Client: The target is a 2Fe-2S iron-sulfur cluster binding domain-containing protein from Clostridia.

Target sequence: MGIKVRFISEVEIKTGKTALKAAKEAGIKLKDSCDGKGKCGKCIVKILDGQASEPTKEEKKLLKENELRDGFRLACQVELLEDTVIGLVND

Starting nanobody, numbered sequentially along the chain: EVQLVESGGGLVQPGGSLTLSCAASGFTFSDVYMAWYRQAPGKKRELVAYINKNGEPEYMDSVKGRFTISRDNAKNSVYLQMNSLRAEDTAVYYCAAIDMSRRSSSWGQGTLVTVSS

Computed backbone of the complex, before any changes:
């Protein structure tokens, strides 16, 4: 069954997909200069509510440990595990 | 020094209303999202509502239609008007300031809301 992901608008995706994929399906453009490979650090979002995957090695290289604990993630890396609310830089 | 100070909590009967306030200092208030979270005893902290830099609000389904978030950038303040209160709204309510560009969050100490007959 799908999980709901909320930006300004709402989209339903399968559990485990990335926040970047959810944004694309909702028609929301995020910065992604490295084609989702997690190297550029341009796709930063905050998980405002909801459970997400553990930080990846790519996220740990680009974000500080306190930022990761505070829910700042790379949209191309973070996988969404339940209904979530995501804050955007340009929101 | 960043400070967020909540006020307005208290004891209220079911069906009642309460207004929470959060006064902010030590940062550029217009650069941040403001949010209210709550934590009931034995539960994890959960998002209630947030309001972006342009004053556009969003609400979790559990409070939509009953609560209203607003901000006053001239007073560096965010508010939560809570109407039609229920026992399940009992919690410590926290104000949060979220700076997406600096990748930082700041939290207040919380204000207790008790909804009981």
């Amino acid at each position: 069954m799908g999980i709901k992901v909320r930006f300004i608008s709402e989209v339903e995706i399968k559990t485990g997909k990335t926040a970047l994929k959810a944004a694309k399906e909702a028609g929301i453009k995020l910065k992604d200069s490295c084609d989702g490979k997690g190297k550029c650090g341009k796709c930063i979002v905050k998980i405002l509510d909801g459970q997400a995957s553990e930080p990846t090695k790519e996220e740990k290289k680009l974000l500080k440990e306190n930022e990761l604990r505070d829910g700042f993630r790379l949209a191309c890396q973070v996988e969404l595990l339940e209904d979530t609310v995501i804050g955007l830089v340009n929101d | 020094e960043v400070q967020l100070v909540e006020s307005g909590g208290g004891l209220v009967q079911p069906g009642g209303s309460l207004t929470l306030s959060c006064a902010a200092s030590g940062f550029t208030f217009s650069d941040v999202y403001m949010a209210w979270y709550r934590q009931a005893p034995g539960k994890k902290r959960e998002l209630v509502a947030y309001i972006n830099k342009n004053g556009e609000p969003e609400y979790m389904d559990s409070v939509k239609g009953r609560f209203t978030i607003s901000r006053d950038n001239a007073k560096n303040s965010v508010y939560l008007q809570m109407n039609s209160l229920r026992a399940e709204d009992t919690a410590v309510y926290y104000c949060a300031a979220i700076d997406m560009s600096r990748r930082s969050s700041s939290w207040g100490q919380g204000t207790l809301v008790t909804v009981s007959s």

Consultant: Every structure and binding outcome here is a computed prediction, not a measurement.

Client: Is predicted binding stronger or weaker for the nanobody variant Y33D+Y50F?

Consultant: Neither; about equal. In CDR1, Y33 hydrogen-bonds to the target backbone at L88 and D91, whereas D33 makes no stable contact. In CDR2, F50 lacks the hydroxyl that bonds to target F7 but rests against I8 and L48. A new backbone bond from framework L47 to target D49 may compensate. The starting design remains the baseline.

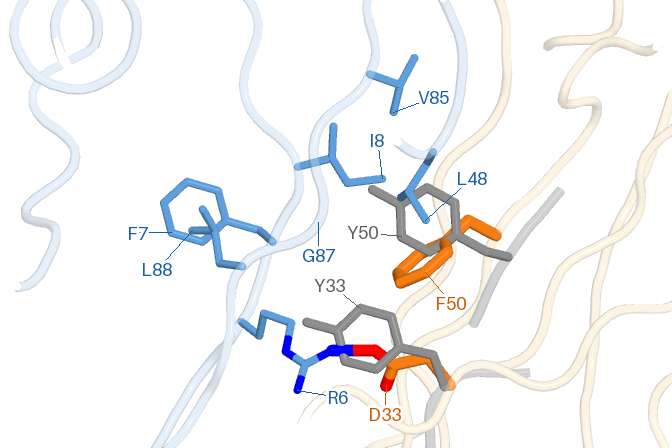
Y33D+Y50F near target F7, I8, L48 and L88, with old side chains gray, new ones orange and target residues blue. Only one of the repeated predictions is pictured each time, with dashes for its possible hydrogen bonds; some don't hold up in repeat predictions, and the text doesn't count them.

Client: Is this binder improved by Y50E+I98Y?

Consultant: It appears not; predicted binding worsens. In the baseline, Y50 lies against target L48 and V85, and I98 in CDR3 against target K46. The variant has no reliable modelled placement, so contacts cannot explain the loss, though a charge may suit that hydrophobic patch poorly.

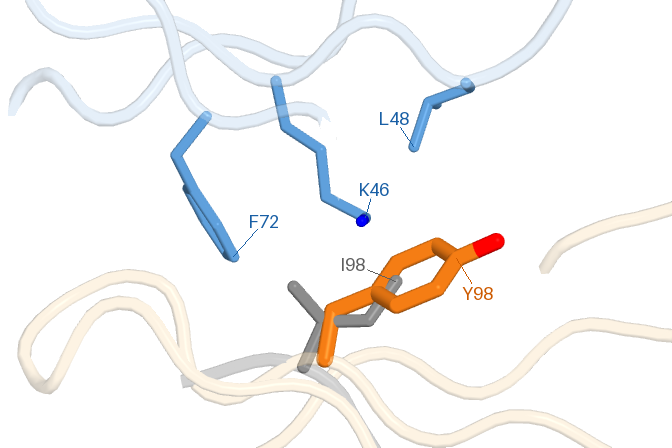
I98Y beside target K46, L48 and F72.

Client: How does R103K change binding?

Consultant: It leaves predicted binding as is. This CDR3 residue loses its salt bridge to target E67 but still covers I44, L63, E67 and F72, while binder E58 gains a salt bridge to target R6. Packing may matter more here than the charge pair.

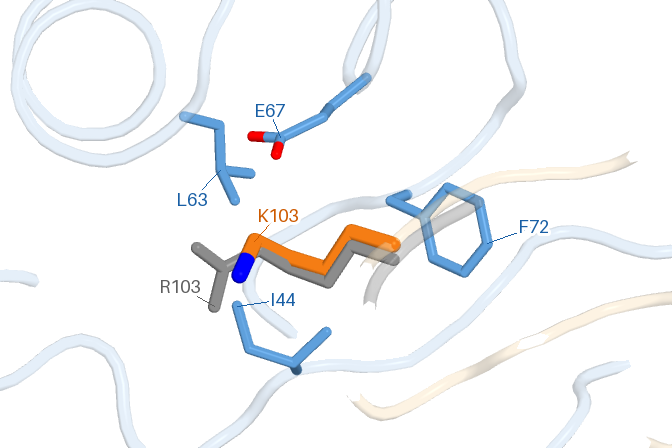
R103K among target I44, L63, E67 and F72.

Client: Is the N52K+M100L variant expected to bind worse?

Consultant: No, about equally. In CDR2, K52 leans on target D91, which N52 only grazes. In CDR3, L100 loses target V45 but keeps methionine's contacts with K46, F72, G87, L88 and V89, so a similar hydrophobic side chain seems to serve.

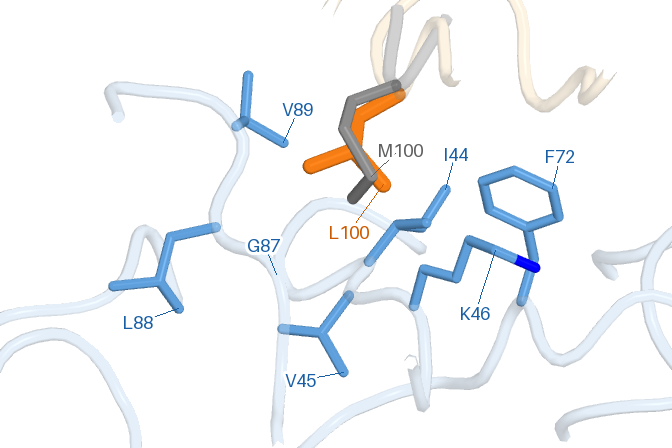
M100L among target V45, K46, F72, L88 and V89.

Client: Stronger or weaker with I98F+S105Y?

Consultant: Weaker, by prediction. In the baseline's CDR3, I98 touches target K46, and S105 hydrogen-bonds to target D70 through both side chain and backbone. Two rings might crowd this area, but without a dependable placement for the variant that is conjecture.

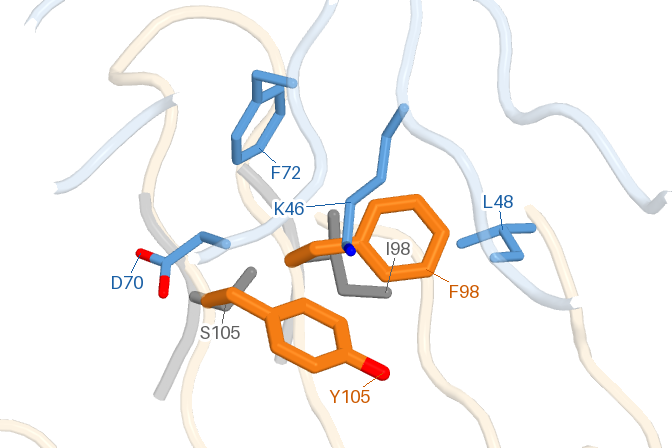
I98F+S105Y near target K46, L48, D70 and F72.

Client: Does Y59G improve the binder?

Consultant: It appears not; modelled binding holds level. In CDR2, Y59 makes a backbone hydrogen bond to target R6, which glycine hardly reaches. Possibly offsetting that, binder K64 no longer sits near the like charge of R6, and binder I98 gains contact with target F72.

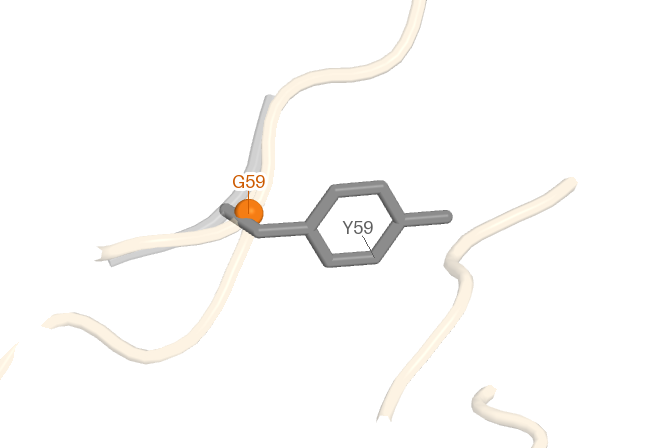
The Y59G substitution in the binder.

Client: What does E58L do to binding?

Consultant: It boosts predicted binding, and this variant becomes the baseline. In CDR2, E58 only brushes target I8, whereas leucine settles against R6, F7 and V85. Nearby, binder Y50 switches its hydrogen bond from target F7 to D91. The likely benefit is nonpolar packing against the valine and the hydrocarbon part of the arginine.

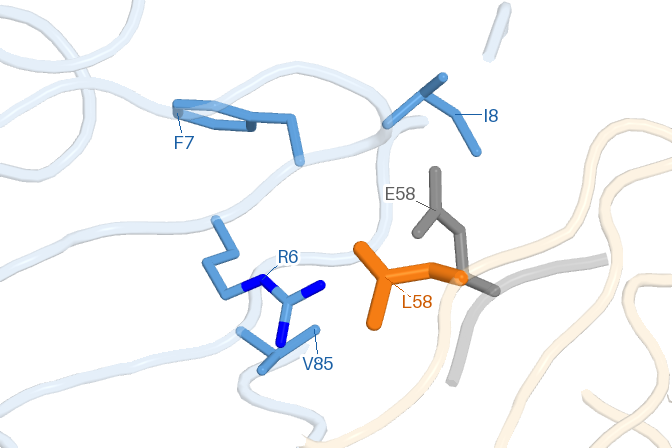
E58L beside target R6, F7, I8 and V85.

Client: Is Y33V+P57I going to bind worse than that baseline?

Consultant: No, it is predicted to bind better, and both substitutions carry forward. V33 gives up tyrosine's backbone bonds to target L88 and D91, keeping only contact with D91. I57 in CDR2, like proline, scarcely meets target I8. Binder K53 and E56 now reach target D91 and I8 respectively, though binder Y50 loses its bond to D91. The loops may settle differently, but neither substitution can be credited alone.

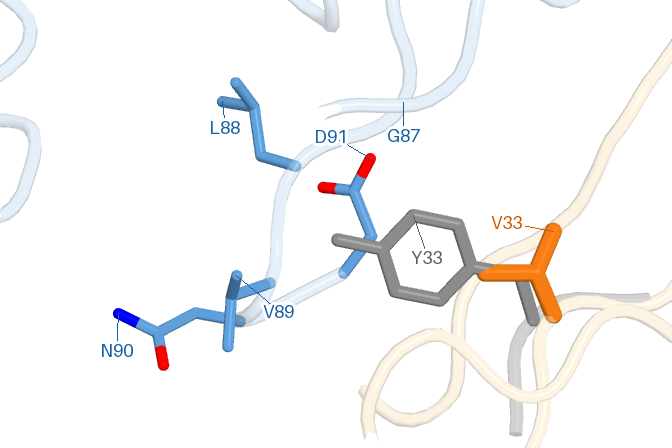
Y33V beside the target stretch from G87 to D91.

Client: Which word fits S105E, stronger or weaker?

Consultant: Neither; computed binding is about equal. Serine hydrogen-bonds to target K46 and D70. Glutamate forms a salt bridge with K46 but brings its negative charge close to D70, so attraction and repulsion may cancel.

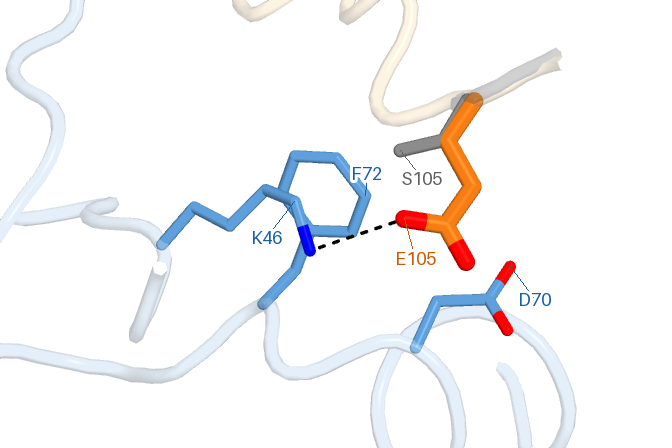
S105E near target K46, D70 and F72.

Client: Is the binder improved by S104R?

Consultant: It appears not; predicted binding is essentially unchanged. Serine and arginine alike only skim target D70 and F72, suggesting that this CDR3 side chain contributes little.

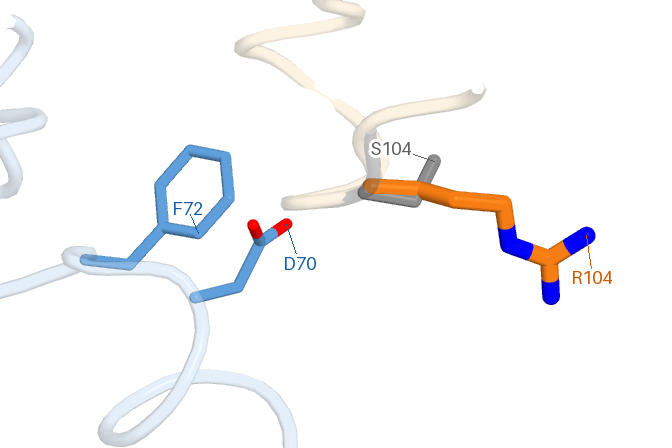
S104R near target D70 and F72.

Client: Briefly, how does Y50L+K53H change binding?

Consultant: It erodes predicted binding. Y50 lies against target I8, L48 and V85, and K53 against target N90 and D91, while their replacements make only glancing contact. Binder V33 and N52 also lose their packing against D91. The shorter side chains probably cannot span the gap from CDR2.

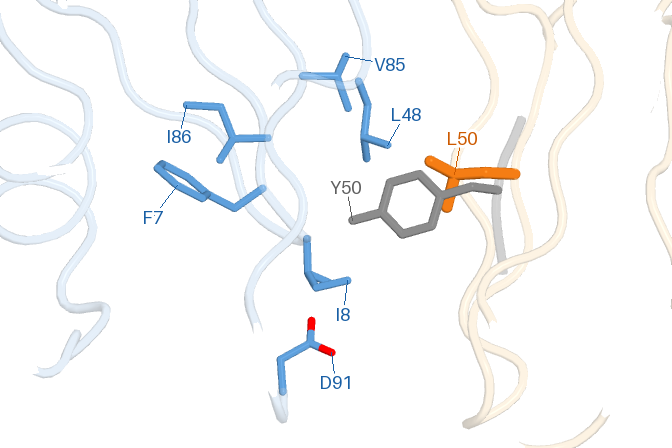
Y50L near target I8, L48, V85 and D91.

Client: Should I expect R103L+S105Y to bind worse?

Consultant: Yes, the prediction is worse. L103 keeps contact with target I44, E67 and F72 but loses L63 and the E67 salt bridge. Y105 rests on target K46, D70 and F72 without serine's hydrogen bonds. Leaving those charged groups without polar partners is a plausible cost.

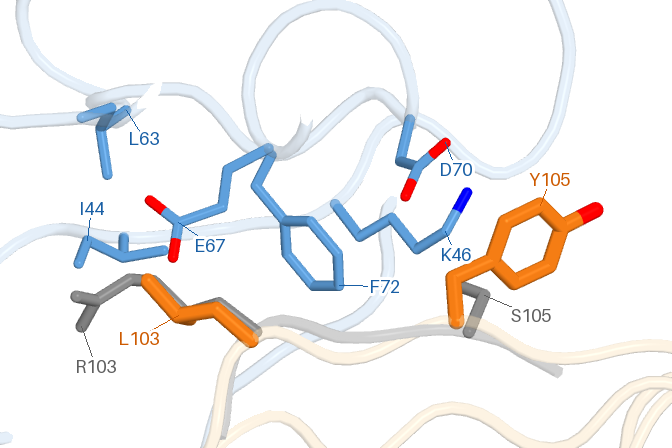
R103L+S105Y among target I44, K46, L63, E67, D70 and F72.

Client: Is Y59H+S105T stronger or weaker?

Consultant: Neither; modelled binding is about equal. H59 preserves the backbone bond to target R6, and T105, which also has a small hydroxyl side chain, preserves the bonds to target K46 and D70. Binder L58 slips off target V85 without evident net cost.

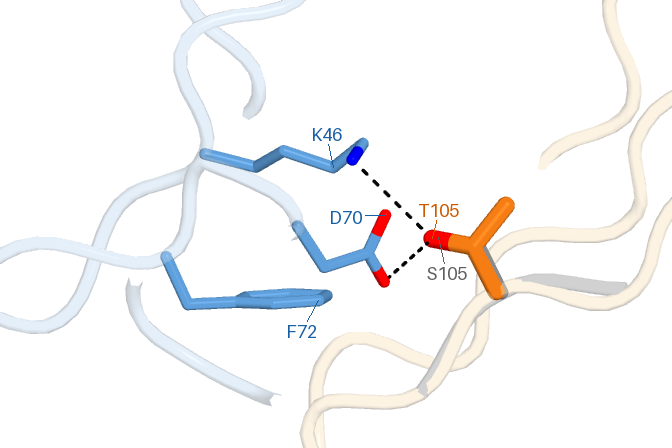
S105T beside target K46, D70 and F72.

Client: Does V33H+R103Q improve the binder?

Consultant: It appears so; predicted binding strengthens, making this the baseline. H33 keeps contact with target D91 and adds a bond to the L88 backbone. Q103 loses target L63 but stays against I44 and F72, with a hydrogen bond to E67 replacing the salt bridge. Binder Y50 and N52 also gain bonds to target D91, although some packing elsewhere is lost. The added bonds may explain the gain, which belongs to the pair.

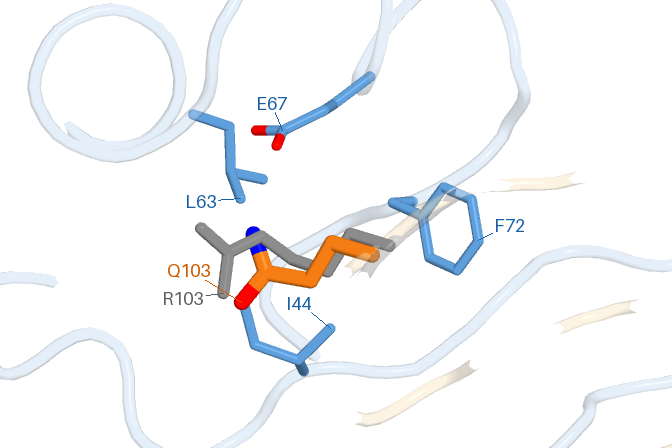
R103Q among target I44, L63, E67 and F72.

Client: How does I98D+M100Y affect binding?

Consultant: It erodes predicted binding severely. Locally things look favorable: D98 forms a salt bridge with target K46, and Y100 keeps most of methionine's contacts while bonding to the target G87 backbone. However, position 98 loses target F72, and binder Y37, L47 and K53 lose their hydrogen bonds to target L48, D49 and V89 respectively. Burying a charge or fitting a larger ring may shift the whole interface.

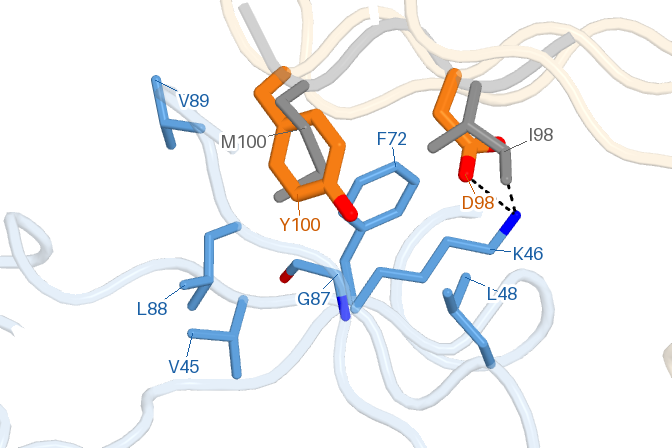
I98D+M100Y among target K46, L48, F72, G87 and V89.

Client: Is N52D+L58E going to bind worse?

Consultant: Yes, far worse in the prediction. D52 bonds to target N90 instead of D91, perhaps repelled by that acid, and binder H33 and Y50 lose their D91 contacts too. E58 gains a salt bridge to target R6 but leaves V85, consistent with leucine's earlier advantage over glutamate.

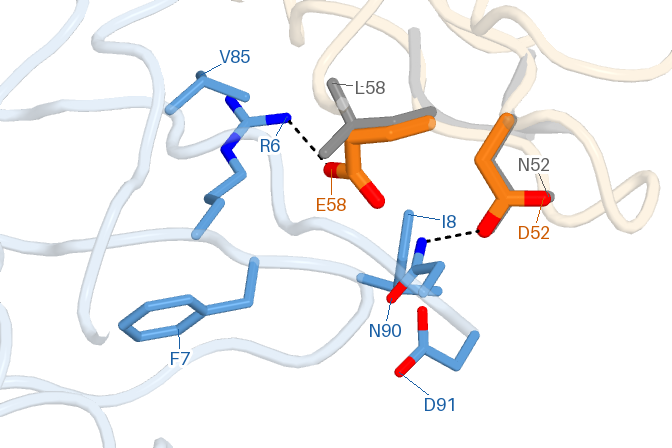
N52D+L58E near target R6, V85, N90 and D91.

Client: Stronger or weaker for L58Y+S105Y?

Consultant: Much weaker, as computed. Y58 keeps contact with target R6 and V85 and adds a bond to R6, but binder Y59 loses its backbone bond there and binder M60 leaves V85. Y105 again trades the hydrogen bonds to target K46 and D70 for packing. Either ring may be too bulky.

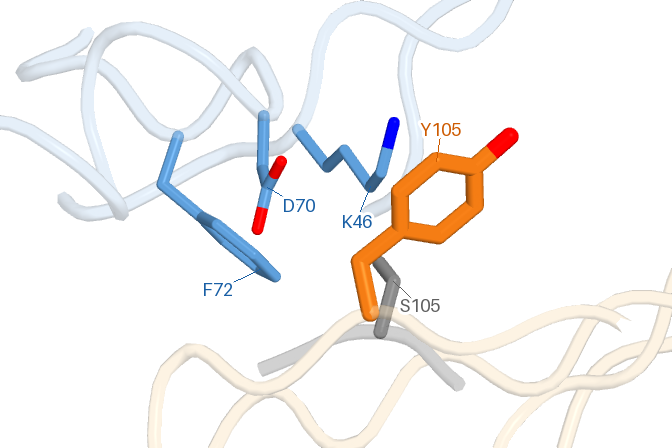
S105Y beside target K46, D70 and F72.

Client: Which design ranks best overall?

Consultant: The one carrying Y33H+P57I+E58L+R103Q relative to the start. It is predicted to bind far better than the starting design, with moderate confidence in the modelled interface.

Its sequence: EVQLVESGGGLVQPGGSLTLSCAASGFTFSDVHMAWYRQAPGKKRELVAYINKNGEILYMDSVKGRFTISRDNAKNSVYLQMNSLRAEDTAVYYCAAIDMSRQSSSWGQGTLVTVSS

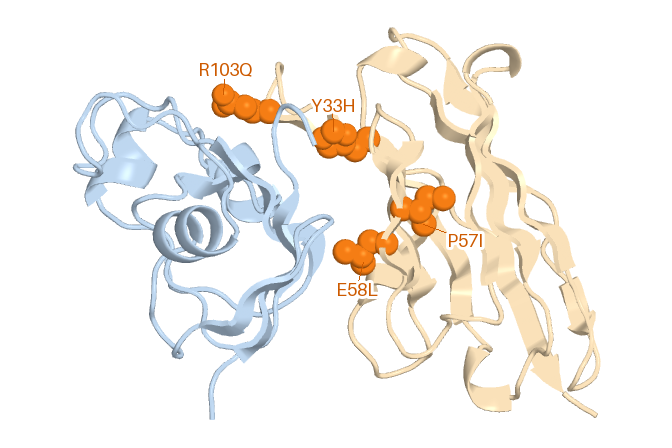
The whole final complex, with the target pale blue, the binder pale orange and side chains that differ from the start as orange spheres.

Client: What does this target want from a binder?

Consultant: The predictions favor moderately sized hydrophobic side chains bordered by neutral hydrogen bonders. Binder L58 against target R6 and V85 is the clearest case, being the only gain from a single substitution. In CDR3, they favor isoleucine at 98 and methionine or leucine at 100 over target K46 and F72, a long polar side chain at 103 toward target E67, and serine or threonine at 105 toward target K46 and D70.

The target's tail, L88 to D91, is held by binder H33, N52, K53 and N54, alongside an aromatic ring at 50. Framework Y37, L47 and M60 support the interface at target L48, D49 and V85, while binder positions 59 and 104 seem tolerant.

The predictions disfavor rings at binder 58, 98, 100 and 105, acids at 52, 58 and 98, and removing the ring at 50, though most of that evidence comes from paired substitutions. A new salt bridge is no assurance of better predicted binding, so check what the surrounding interface gives up for it.